Fitting a Minibinder to Ethanolamine-Phosphate Cytidylyltransferase

How do you cover a surface where oily side chains sit beside arginines and exposed backbone? Burying hydrocarbon is favorable, but a polar group stripped of water needs a new partner. That is the problem posed by this site on ethanolamine-phosphate cytidylyltransferase from Rhodobacterales. Every structure here is a computed model, and every outcome a prediction rather than a measurement.

The target: MTTVFTEGVFDLLHANHLRLLSEARAMGTRLIVGVTPDEDAIAYKRRPILTLPERMDHVRATGMADLVVECPTMFGAHLSADFLDRHGIGLVVYGGTGWEDFYRVPIARGIFRRVPYHAGISTSMILARIAERGEGDSKH

The starting binder, 65 residues long: MSSKLTLEEFYEEFDDELIKAVDEFRETGNIEKFLKKYSKIHKKFIRIYRKFYKNGGDFSDKKIQ

Predicted structure:
């Protein structure tokens, strides 16, 4: 009886996104997926190729999520106790390193877990392959 | 002969198709063609993935949660 939360940009959904979703789902009985809004993604790294509604629809199509939401904003904020409590979130799963300040509430509650990043393609590798040939598409 | 993919083979095939679409974009420069091809790849592989989990992990290696 554990509601799991995981979040990401989920732009150009690929195999490592599916690995994350399946691993997160396996850790509980319900999975909520947060999808990063465009403004947060831009400030973090780059404007996504797909729109927020398109990225949310792609996550919904996997069938792995019981609920897909726009992720709370990351800049100047953190994953709040209010957000966790409203959704009954008992575990937060992240597929990477860093971001300890954003996740400080679930860390302090002892409900934060990292899953290993898997070898394989990423959105960054896809975009780097485009830039290598096309010269400056989507560069910062 | 097994009709089943392993989950790892599925992931590799999905990513390989994505890379092929990117390589085609690099030759044509046509982002709209890339996005249409991406959409078809996504629809195809996500339908298979969803069926895998709906049917109890029928890639021979996995259980549904």
């Amino acid at each position: 009886m554990t509601t799991v939360f995981t979040e990401g940009v989920f732009d150009l959904l690929h195999a490592n996104h599916l690995r994350l979703l399946s691993e997160a789902r396996a850790m509980g009985t319900r999975l909520i997926v947060g999808v990063t809004p465009d403004e947060d993604a831009i400030a973090y790294k780059r404007r996504p190729i797909l729109t927020l509604p398109e990225r949310m629809d792609h996550v919904r199509a996997t069938g792995m999520a019981d609920l897909v939401v726009e992720c709370p904003t990351m800049f100047g904020a953190h994953l709040s106790a209010d957000f966790l409590d409203r959704h009954g979130i008992g575990l937060v799963v992240y597929g990477g390193t860093g971001w300890e300040d954003f996740y400080r509430v679930p860390i302090a509650r002892g409900i934060f877990r990292r899953v290993p990043y898997h070898a394989g393609i990423s959105t960054s590798m896809i975009l780097a392959r485009i830039a290598e040939r096309g010269e400056g598409d989507s560069k910062h | 002969m097994s009709s089943k993919l392993t989950l790892e083979e599925f992931y590799e095939e999905f990513d390989d198709e994505l890379i092929k679409a990117v390589d085609e974009f690099r030759e044509t420069g046509n982002i709209e063609k890339f996005l249409k091809k991406y959409s078809k790849i996504h629809k195809k592989f996500i339908r298979i993935y969803r069926k895998f989990y709906k049917n109890g992990g029928d890639f021979s290696d996995k259980k549904i949660q």

The binder meets the site with two helices. Each mutant is made from the running best and compared with it, and every swap is in the binder.

Problem: Y53, on helix 2, rests against target M64. Would the Y53E mutant bind better or worse than the running best?

Solution: Worse, the prediction says, and no reliable pose emerges. A charged carboxylate is probably a poorer neighbor for methionine than a ring is.

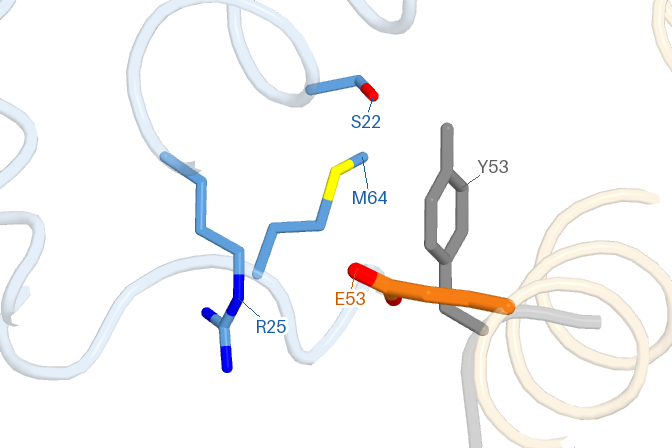
Y53E near target S22, R25 and M64, with the old side chain gray, the new one orange and target residues blue. Only one of the repeated predictions is pictured each time, with dashes for its possible hydrogen bonds; the discussion ignores those that don't recur across predictions.

Problem: F14, on helix 1, touches target L13, H14, A15 and L18. Does F14L cost us anything in binding?

Solution: Yes, a great deal of predicted binding is lost, and the binder cannot be placed with confidence. Leucine is still oily, so the ring's size and flatness likely matter.

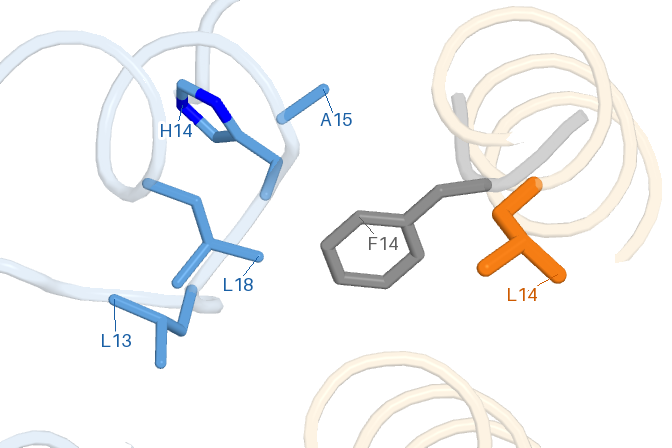
F14L with target L13, H14, A15 and L18.

Problem: E8, on helix 1, forms a salt bridge with target R19. Does E8R compromise recognition?

Solution: Yes, modelled recognition suffers badly, leaving no trustworthy contacts to inspect. Presumably the swap turns attraction into repulsion.

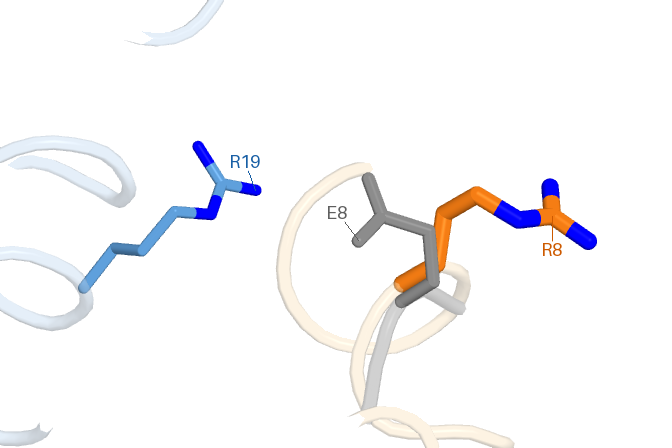
E8R beside target R19.

Problem: Return to F14, against target L13 through A15 and L18, and add helix 2's R50, which hydrogen-bonds to the backbone of target A61. What is the net effect of F14H with R50K?

Solution: A large net loss in predicted binding, with no settled pose. Histidine is more polar than phenylalanine and lysine is shorter than arginine; either could contribute.

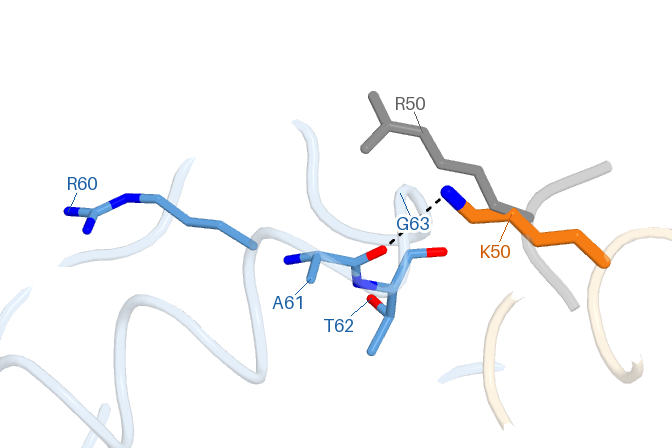
The R50K swap of this pair, with target R60, A61, T62 and G63.

Problem: E27 on helix 1 grazes target R133, while H42 on helix 2 leans on target H58. Would E27K with H42N bind better or worse?

Solution: It is predicted to bind worse. K27 finds no steady partner, and N42 still meets target H58. Binder I46 gains contact with target L13, but binder I19 leaves target I121, and binder D23 loses its salt bridge to target R129. Those losses may explain the result, though we cannot assign them to either swap.

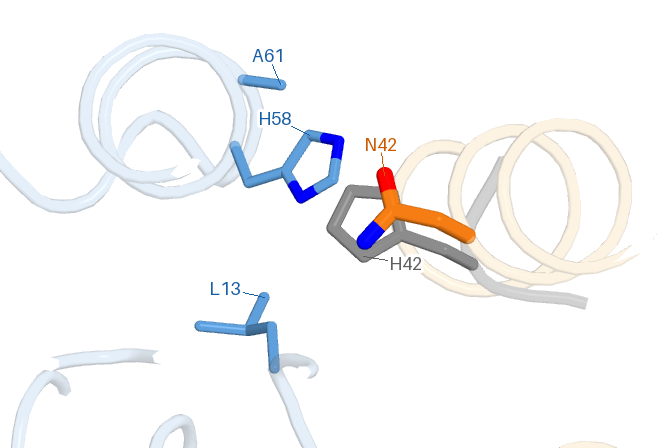
H42N with target L13, H58 and A61.

Problem: I46, on helix 2, sits against target A61, T62 and L18, sharing that leucine with binder F14. Does F14K with I46R cost us anything?

Solution: Yes, computed binding falls sharply, and no credible complex appears. Both swaps put charge into largely nonpolar surroundings, which probably cannot repay the loss of water.

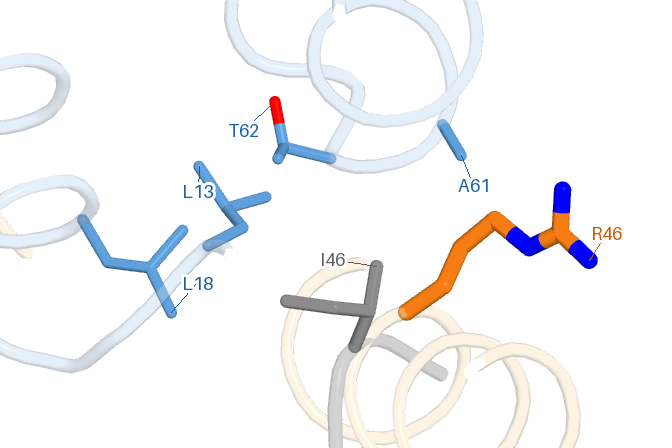
I46R with target L13, L18, A61 and T62.

Problem: Recall E8 and its salt bridge to target R19. Does the neutral swap E8N compromise recognition?

Solution: Yes, predicted recognition is compromised, and the pose is uncertain. The loss is milder than with E8R, as we might expect if removing an attraction costs less than reversing it.

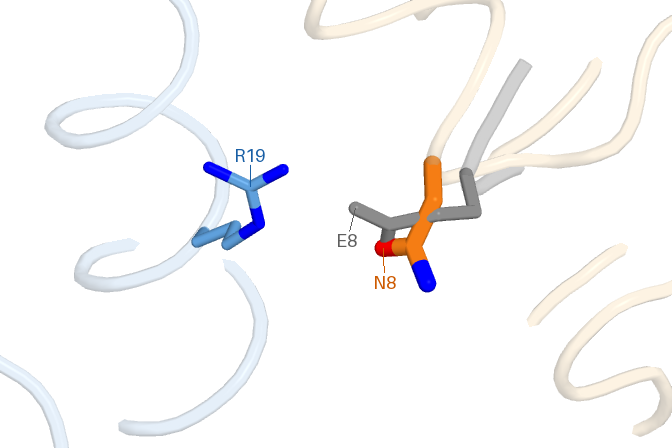
E8N beside target R19.

Problem: Y38, on helix 2, lies against target L12 and H58 and hydrogen-bonds to the backbone of target L13. What is the net effect of Y38N?

Solution: A large net loss in modelled binding, without a dependable pose. Asparagine can hydrogen-bond too, but it likely lacks both the reach and the packing surface.

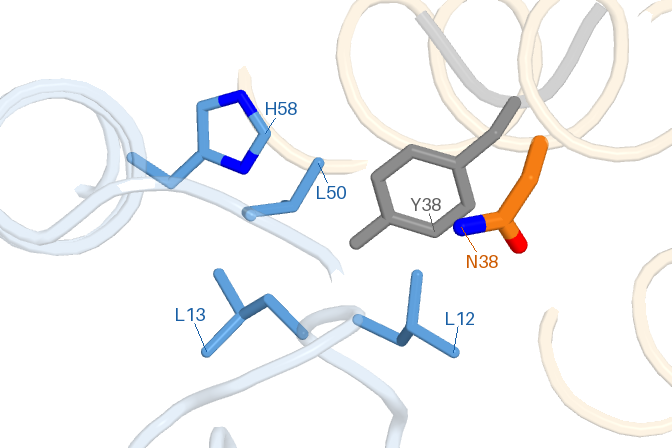
Y38N with target L12, L13, L50 and H58.

Problem: V22, on helix 1, nestles against target R129 and I130, and R50 bonds to the backbone of target A61. Would V22F with R50A bind better or worse?

Solution: Far worse, by prediction, with no convincing placement. The ring may crowd a space suited to valine, while alanine cannot supply arginine's hydrogen bond. We cannot separate the two effects.

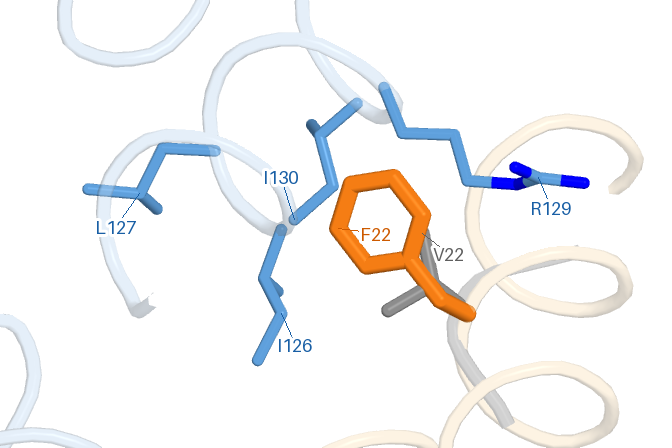
V22F laid onto the earlier design's pose, with target I126, L127, R129 and I130.

Problem: Now consider R50 alone, with that same bond to target A61. Does R50K cost us anything?

Solution: Yes, predicted binding is lost. K50 only brushes target A61 and T62, and the hydrogen bond is gone. The charge is unchanged, so arginine's reach and geometry seem to count. This loss is smaller than when F14H accompanies it, suggesting that histidine does harm of its own.

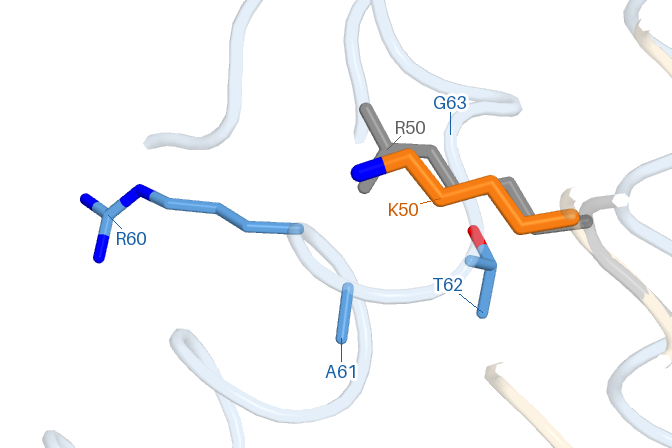
R50K with target R60, A61, T62 and G63.

Problem: On helix 1, D15 touches target A15 and I121 and hydrogen-bonds to their backbones. R26 lies along target R129 and R133, close to the former's like charge, with a backbone hydrogen bond to the latter. Does D15F with R26D compromise recognition?

Solution: Yes, severely in the prediction, which yields no firm pose. Phenylalanine cannot make aspartate's side-chain hydrogen bonds, and D26 may be too short to pack well, but neither swap is tested alone.

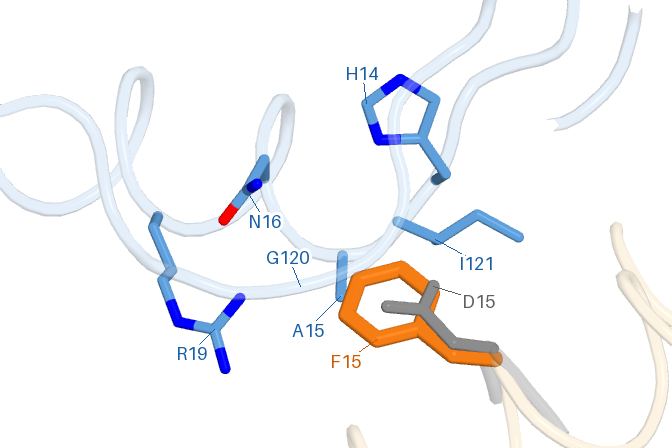
D15F laid onto the earlier design's pose, with target residues including H14, A15, R19 and I121.

Problem: Y11, on helix 1, covers target A15, L18 and R19. What is the net effect of Y11A?

Solution: A large net loss in computed binding, and the binder's position is unresolved. A methyl group probably leaves most of that patch uncovered.

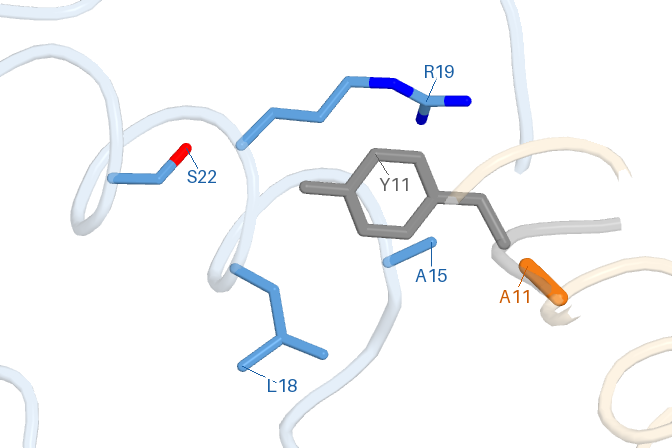
Y11A laid onto the earlier design's pose, with target A15, L18, R19 and S22.

Problem: Return to R26, lying along target R129 and R133. Would R26E bind better or worse?

Solution: Far better, by prediction, and this mutant becomes the running best. E26 stays against target R129 and forms a salt bridge with it, while binder Y53 gains a hydrogen bond to target S22. Repulsion has likely become attraction. The earlier R26D offers the same charge, so either its shorter reach matters or D15F outweighs any benefit.

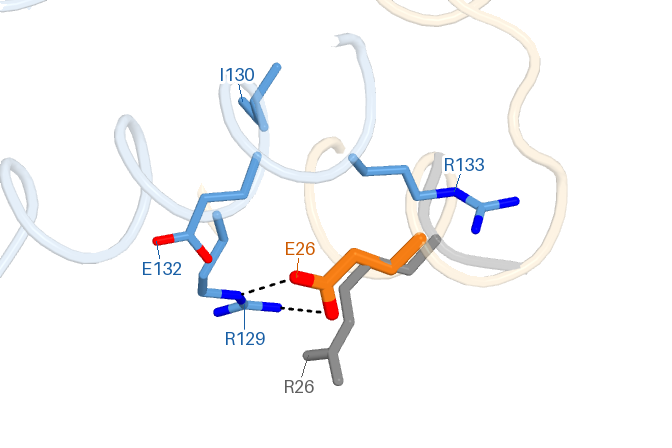
R26E with target R129, I130, E132 and R133.

Problem: We carry R26E forward. I46 contacts target L18, A61 and T62. Does I46E cost us anything?

Solution: Yes, predicted binding drops steeply, with no reliable arrangement of the pair. Burying a carboxylate is the likely cost, and the earlier mutant containing I46R is consistent with a dislike of either charge here.

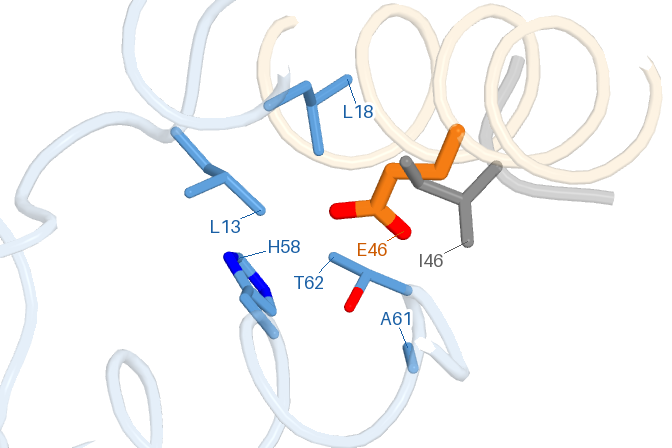
I46E with target L13, L18, H58, A61 and T62.

Problem: On helix 1, Y11 covers target A15, L18 and R19, and F25 meets target I130 and R133. Does Y11L with F25L compromise recognition?

Solution: Yes, modelled recognition weakens. L11 keeps the same neighbors, but L25 loses target I130 and only skims target R133. New contacts from binder H42 to target L13 and binder R50 to target G63 do not compensate, nor does a hydrogen bond from binder Y49 to target S22. The contacts point toward position 25, although either missing ring could matter.

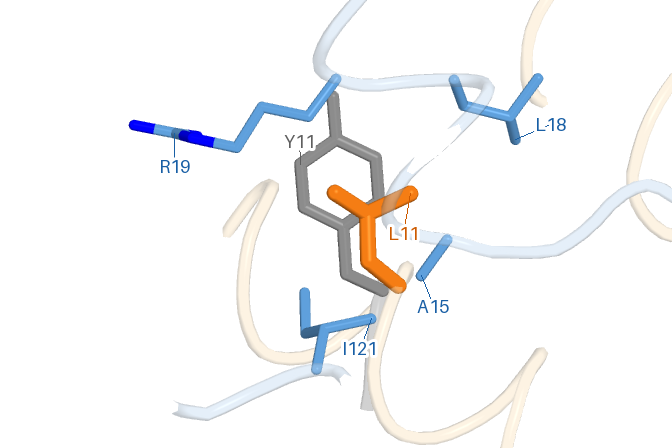
Y11L with target A15, L18, R19 and I121.

Problem: On helix 2, H42 leans on target H58, while Y49 touches target L18 and M64 and hydrogen-bonds to that leucine's backbone. What is the net effect of H42F with Y49F?

Solution: A net gain in predicted binding, so both swaps are kept. F42 reaches target L13 and A61 as well as H58. F49 gives up the hydrogen bond but keeps both neighbors. Broader nonpolar packing is a plausible reason, though the credit belongs to the pair.

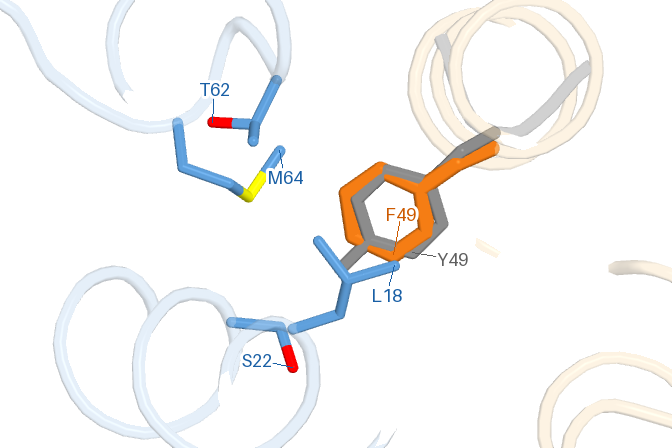
Y49F with target L18, S22, T62 and M64.

The overall best carries R26E, H42F and Y49F. Its interface is confidently modelled, and it is predicted to bind far better than the start.

Its sequence: MSSKLTLEEFYEEFDDELIKAVDEFEETGNIEKFLKKYSKIFKKFIRIFRKFYKNGGDFSDKKIQ

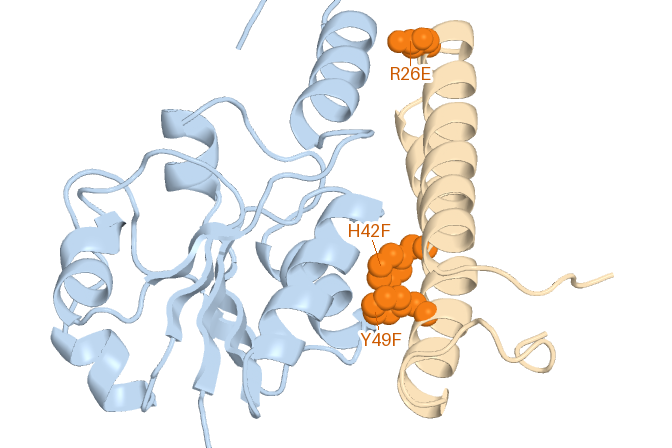
The final complex, with the target pale blue, the binder pale orange and the side chains changed from the start as orange spheres.

So what does this target want? The predictions favor an aromatic, largely nonpolar core over target L12, L13, A15, L18 and A61: rings at binder positions 11 and 14, tyrosine at 38 to reach the backbone, isoleucine at 46, and phenylalanines together at 42 and 49. They favor keeping binder Y53 against target M64 and, less certainly, binder V22 and F25 against target I130.

Around that core, they favor glutamates at binder positions 8 and 26, facing target R19 and R129, and arginine at 50 for the backbone of target A61. The polar contacts of binder D15 and D23 also look worth preserving. They disfavor shrinking the core rings, burying charge among the oily residues, and facing the target's arginines with more arginine.